The binder covered a mostly helical patch on a bacterial DUF1330 domain-containing protein, where exposed nonpolar side chains lay among glutamates and glutamines. The effects on binding described here come from computed structures and outcomes, not measurements, and may be mistaken.

Target sequence: MSAYIIADTHITNPQIYDEYKRQVAPLIAKFGGRFLVRGGHHELLEGSLPVQRLVVIEFPSMQVLKDWYHSPEYAPLLAMRQPAATDHLIAVEGC

Starting binder, a 63-residue minibinder: QSLEEEIVEFWARMLGVSKEEARRRIEEAAGPKADELAERAMEKSRKYGYSPALWFYALVRQQ

In the starting model, Arg13 and Met14 of the binder's first helix lay against target Ile16, with Arg13 also forming a salt bridge to Glu19 and Met14 reaching Met80. Binder Tyr48, in the third helix, covered target Pro72 and Glu73. The nearby loop residue Tyr50 touched target Glu73, Pro76 and Leu77 and hydrogen-bonded to the Glu73 backbone. From the binder's fourth helix, Leu54, Trp55 and Ala58 surrounded target Pro76, while Leu54 also met Met80 and Tyr57 met Ala79. Each trial was made from, and compared with, the best design so far, called the parent.

Trial 1 combined Y50P, L54K and R61M, and the variant was expected to be a much weaker binder. It could not be placed reliably on the target. Proline removed the ring and hydrogen bond of Tyr50, and lysine brought a charge to where Leu54 had met target Pro76 and Met80. Either could have been costly, while Arg61, in the fourth helix, had only grazed the target.

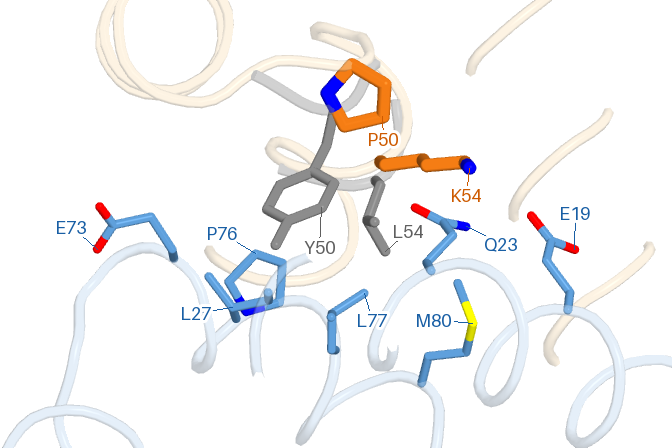
Y50P and L54K overlaid on the parent's pose near target Glu73, Pro76, Leu77 and Met80, with old side chains gray, new ones orange and target residues blue. Here and below, any dashes link polar atoms that lie close in one sampled model; the text follows the consensus of the predictions, so the two can differ.

F10Y alone, in trial 2, was expected to give a weaker binder. Phe10, in the first helix, had just brushed target Met80. Tyrosine added only a hydroxyl, but the model offered no dependable pose to show why that hurt.

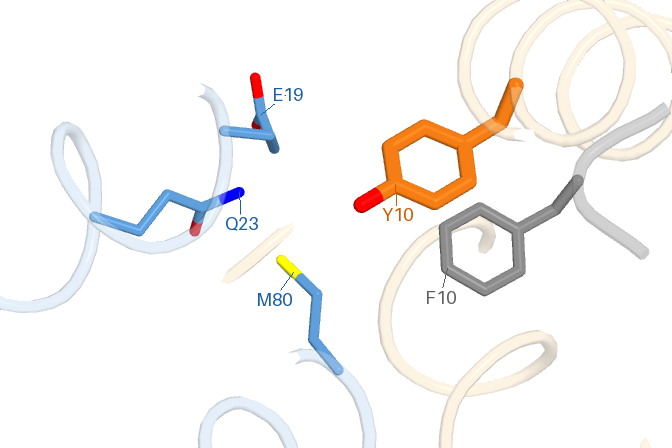
F10Y with target Glu19, Gln23 and Met80.

Trial 3 made the replacements F10H, L54F and Y57F, and a much weaker binder was expected. The binding position became uncertain. A rigid phenyl ring may have fitted less well than leucine against target Pro76 and Met80, though the more polar ring at 10 and the lost hydroxyl at 57 could also have mattered.

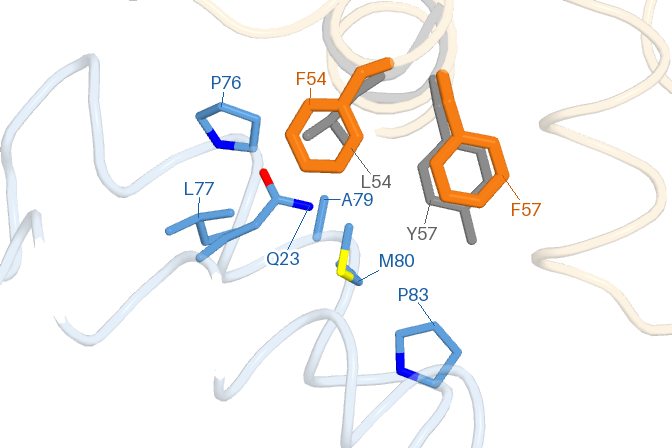
L54F and Y57F overlaid on the parent's pose near target Pro76, Ala79 and Met80.

With M14F, A58M and R61Q, the trial 4 design was expected to be a weaker binder. Met14 had lain against target Ile16 and Met80, and the small Ala58 against Pro76. Both became bulkier, so crowding was plausible, but no trustworthy pose emerged to confirm it.

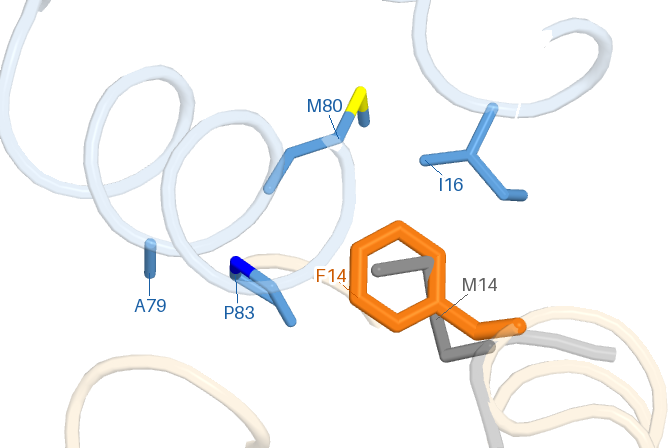
M14F overlaid on the parent's pose near target Ile16 and Met80.

Trial 5 combined F10Y, M14L and Y48W, and the variant was expected to be a stronger binder. It became the parent. Tyr10 lay against target Glu19 and hydrogen-bonded to it, a natural pairing of hydroxyl and carboxylate. Leu14 kept the contact with Ile16 but met Glu19 instead of Met80, and Trp48 covered Pro72 and Glu73 with a broader ring. Elsewhere, binder Arg13 gained a backbone hydrogen bond with target Gln15, Leu54 traded Pro76 for Gln23 and Leu77, and Tyr57 left Ala79. Since F10Y alone had been unfavorable, the gain needed at least one of the other replacements, which perhaps shifted the binder enough for Tyr10 to reach Glu19.

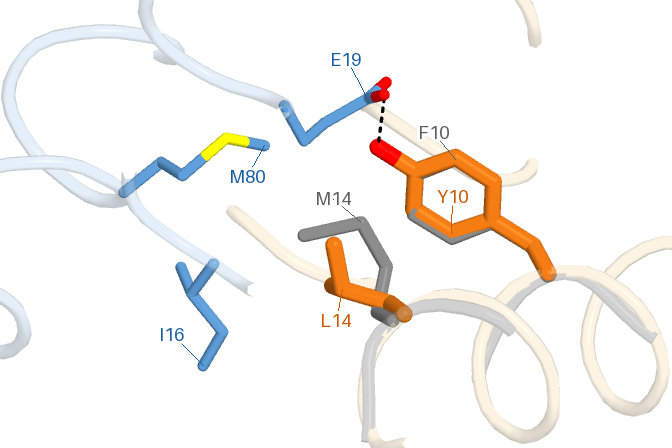
M14L and F10Y near target Ile16, Glu19 and Met80, with the old binder overlaid on the new pose.

After L14N in trial 6, the design was expected to be a much weaker binder. Leu14 had rested on target Ile16 and Glu19, and the variant had no well-defined pose. Asparagine is close to leucine in shape but polar, which suggested that covering Ile16 called for a hydrophobic side chain.

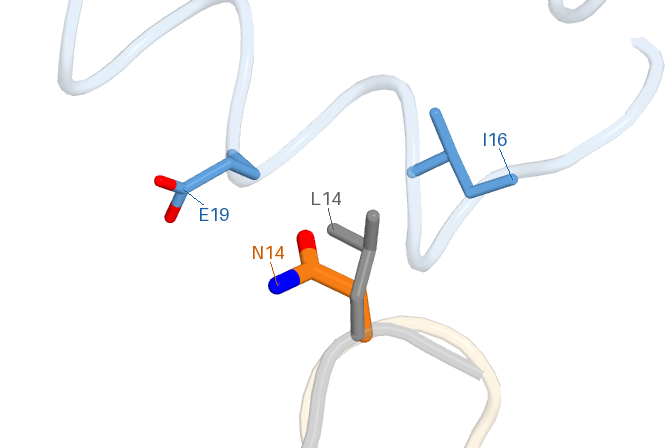
L14N overlaid on the parent's pose beside target Ile16 and Glu19.

Y50F, in trial 7, was expected to give a stronger binder and was carried forward. Removing the hydroxyl cost the hydrogen bond to the backbone of target Glu73, yet the ring stayed against Glu73, Pro76 and Leu77 and also reached Gln23. Binder Arg61 settled against target Pro83, while Arg13 lost its bond with Gln15. The ring's fit apparently mattered more than its hydrogen bond, perhaps because a partly buried hydroxyl must give up its bonds to water.

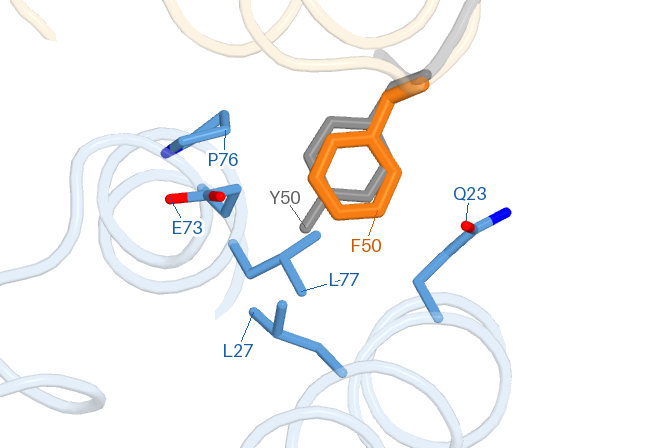
Y50F among target Gln23, Leu27, Glu73, Pro76 and Leu77.

Trial 8 made the single replacement Y57V, and a much weaker binder was expected. In the parent, Tyr57 lay on target Met80, whose flexible, sulfur-containing side chain pairs well with aromatic rings. Valine was probably too short to cover it, and is also less suited to a helix. The model did not settle on a pose.

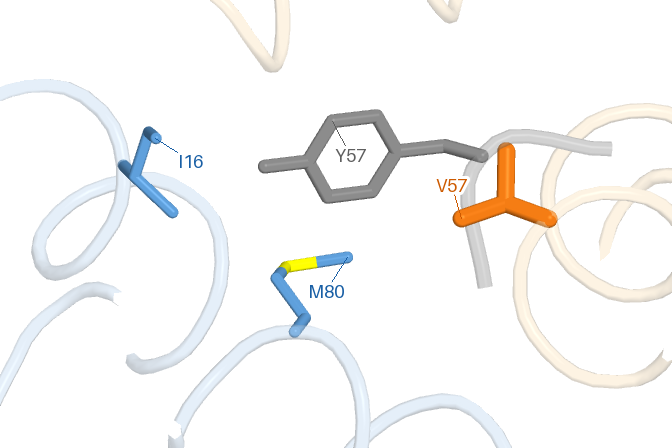
Y57V with target Ile16 and Met80.

With F50W, the trial 9 variant was expected to be a much weaker binder. Trp50 hydrogen-bonded to the backbone of target Glu73 and kept Gln23 and Leu77, but lost the close packing that Phe50 had against Glu73 and Pro76. Binder Arg13 also regained its bond with Gln15. The larger ring seemed to fit poorly, and the added hydrogen bonds evidently did not compensate.

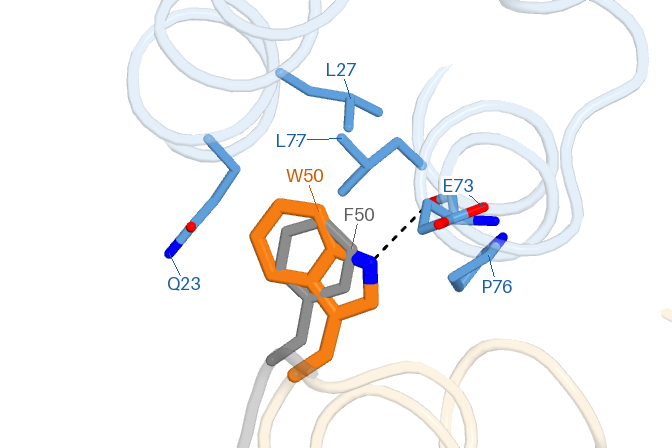
F50W among target Gln23, Leu27, Glu73, Pro76 and Leu77.

L54Y, A58V and R61Q together, in trial 10, were expected to make a much weaker binder. No reliable complex was obtained. In this parent, Leu54 sat among target Gln23, Pro76, Leu77 and Met80, and Ala58 lay against Pro76, so larger side chains may have crowded either spot. Replacing Arg61 also altered the side chain resting on Pro83.

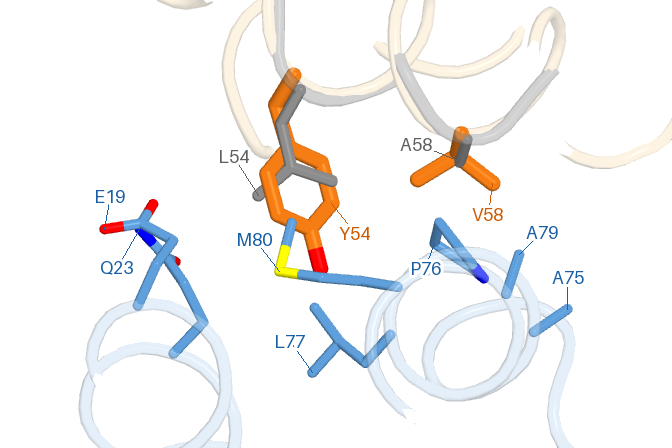
L54Y and A58V overlaid on the parent's pose near target Gln23, Pro76, Leu77 and Met80.

Trial 11 introduced A34K, R46K and R61L, and the design was expected to be a stronger binder. All three were kept. Positions 34 and 46, in the third helix, had no lasting contact with the target before or after. Whereas Arg61 had rested on target Pro83, Leu61 only skimmed Ala79, Met80 and Pro83. Leucine suited that nonpolar edge chemically, but the contacts did not explain the gain, and no one replacement could be credited.

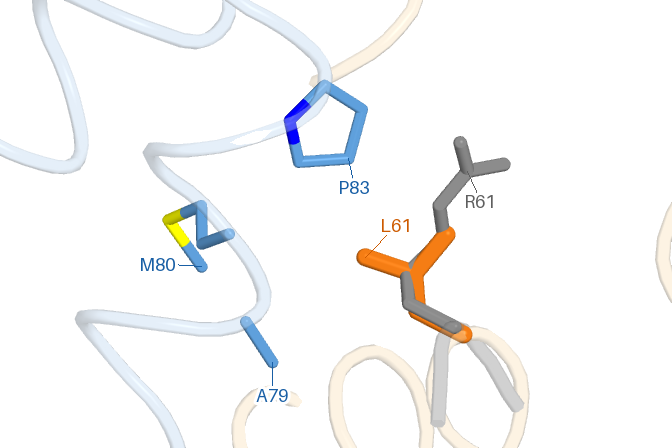
R61L near target Ala79, Met80 and Pro83.

For trial 12, with L15I, G16N and Y57W, a much weaker binder was expected. Binder position 15, at the end of the first helix, stayed marginal, and Asn16 in the following loop pressed against target Gln15, which the glycine had only grazed. Trp57 lay on target Ile16 rather than Met80. Leaving Met80 may have been the cost, although losing a flexible loop glycine could also have strained the binder.

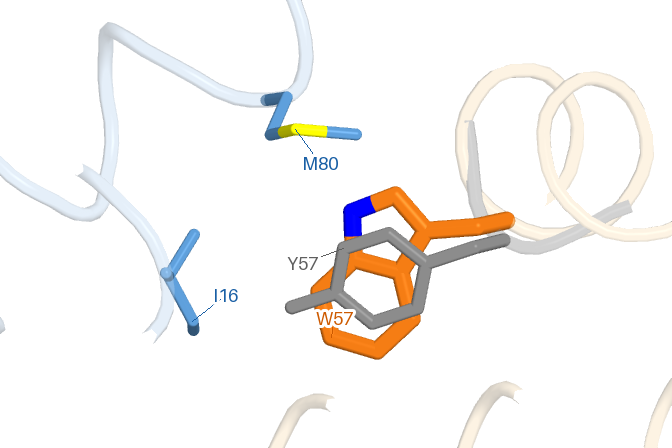
Y57W with target Ile16 and Met80.

The trial 13 variant carried F50Y, W55L and L61Y and was expected to be a much weaker binder. Its placement on the target was unresolved. It restored the hydroxyl disfavored in trial 7, removed the broad Trp55 ring from target Pro76 and added bulk at the edge of the interface. Aromatic rings stack well on proline, so the loss of Trp55 may have contributed.

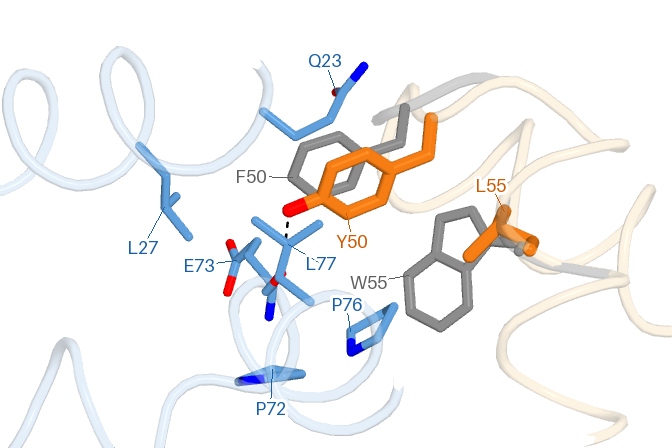
F50Y and W55L near target Pro72, Glu73, Pro76 and Leu77.

Trial 14 tested L54E alone, which was expected to yield a much weaker binder. No convincing pose was found. The replacement put a carboxylate where leucine had met target Gln23, Pro76, Leu77 and Met80, not far from the like-charged Glu19. Burying a charge among mostly nonpolar side chains was the likely penalty.

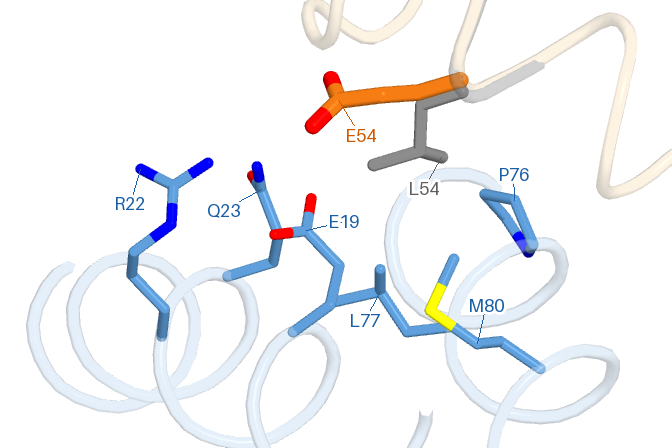
L54E overlaid on the parent's pose near target Glu19, Gln23, Pro76, Leu77 and Met80.

Y10I, L15A and L54Y made up trial 15, and a much weaker binder was expected. Isoleucine could not supply the hydrogen bond from Tyr10 to target Glu19, alanine shortened a peripheral side chain, and tyrosine again put a large ring in the space Leu54 had filled. With the pose in doubt, their effects could not be separated.

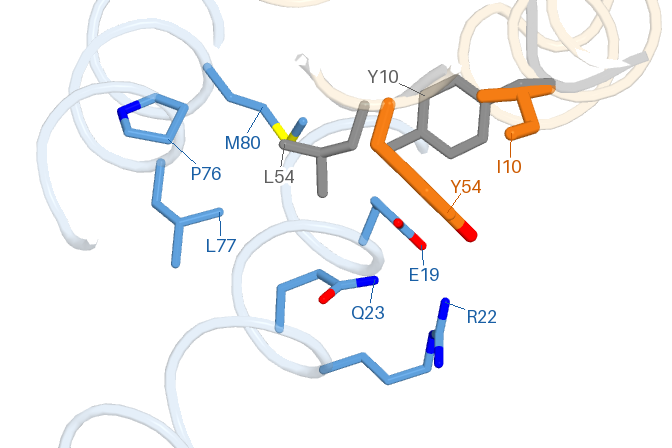
L54Y and Y10I overlaid on the parent's pose near target Glu19, Gln23, Leu77 and Met80.

With L15E, W48Y and L61K, the trial 16 design was expected to be a much weaker binder. Tyr48 still covered target Pro72 and Glu73, while binder Glu15 only brushed target Ile16 and Lys61 only brushed Ala79. The contacts changed too little to explain the drop. The smaller ring, or the new charges beside nonpolar target residues, may have been responsible.

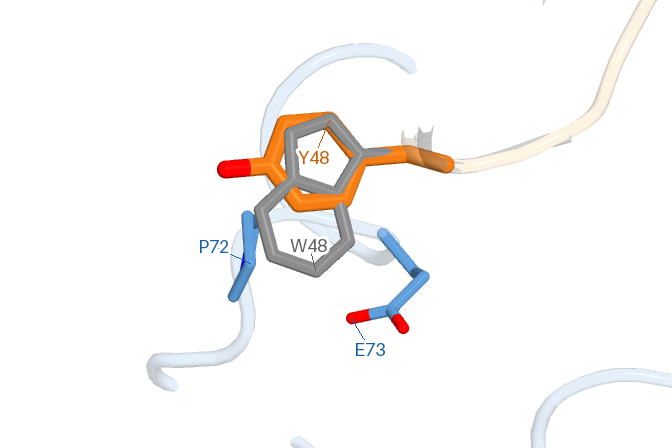
W48Y against target Pro72 and Glu73.

Trial 17 combined R13L, A58K and L61V, and the result was expected to be a much weaker binder. It lacked a credible pose. In this parent, Arg13 made a backbone hydrogen bond with target Gln15, and leucine removed its positive charge. Lysine placed a long, charged side chain where Ala58 had sat against Pro76, which may have been more disruptive than shortening the peripheral Leu61.

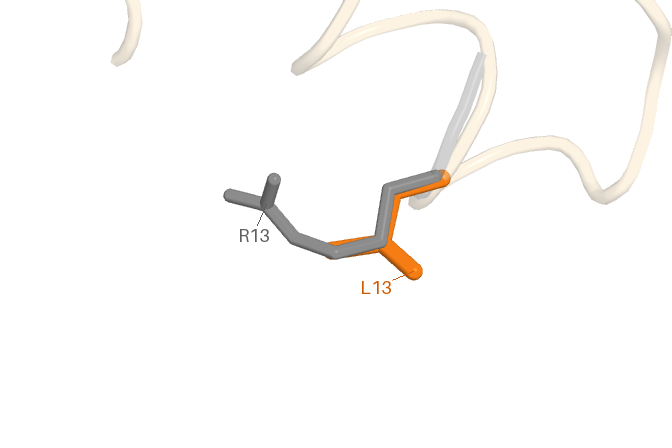
R13L overlaid on the parent's pose, with no target residue near enough to be drawn.

The best design overall came from trial 11 and carried F10Y, M14L, A34K, R46K, Y48W, Y50F and R61L. It was expected to be a much stronger binder than the start, and its interface was modelled with confidence.

Final binder: QSLEEEIVEYWARLLGVSKEEARRRIEEAAGPKKDELAERAMEKSKKWGFSPALWFYALVLQQ

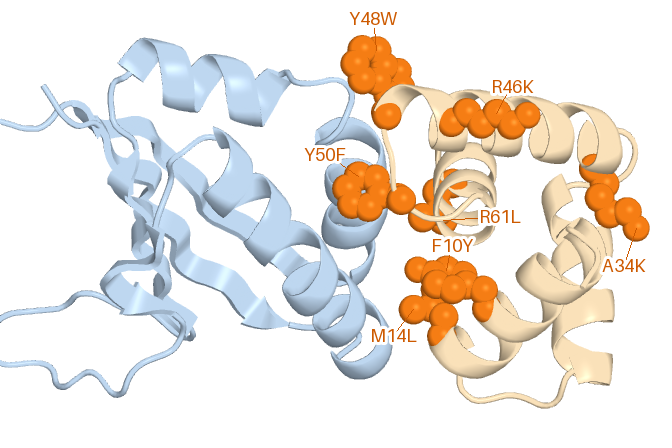
The whole final complex, with the target pale blue, the binder pale orange and side chains that differ from the start as orange spheres.

The predictions favored a closely fitted hydrophobic center over target Pro76, Leu77 and Met80. Single replacements gave the clearest support for phenylalanine at binder position 50, leucine at 54 and tyrosine at 57, along with leucine at 14 against target Ile16. Around these, the best model had Trp48 over target Pro72 and Glu73, and Trp55 and a small Ala58 against Pro76, though these positions were only varied in combinations. Its hydrogen bonds, from binder Tyr10 to target Glu19 and between binder Arg13 and target Gln15, lay on the polar side of the patch, and Tyr10 was favored only alongside other replacements.

The predictions disfavored a polar side chain at 14, a charge at 54, a short side chain at 57, and trading the fit of Phe50 for a hydrogen bond. Less certainly, they also argued against aromatic rings at 54 and anything larger than alanine at 58.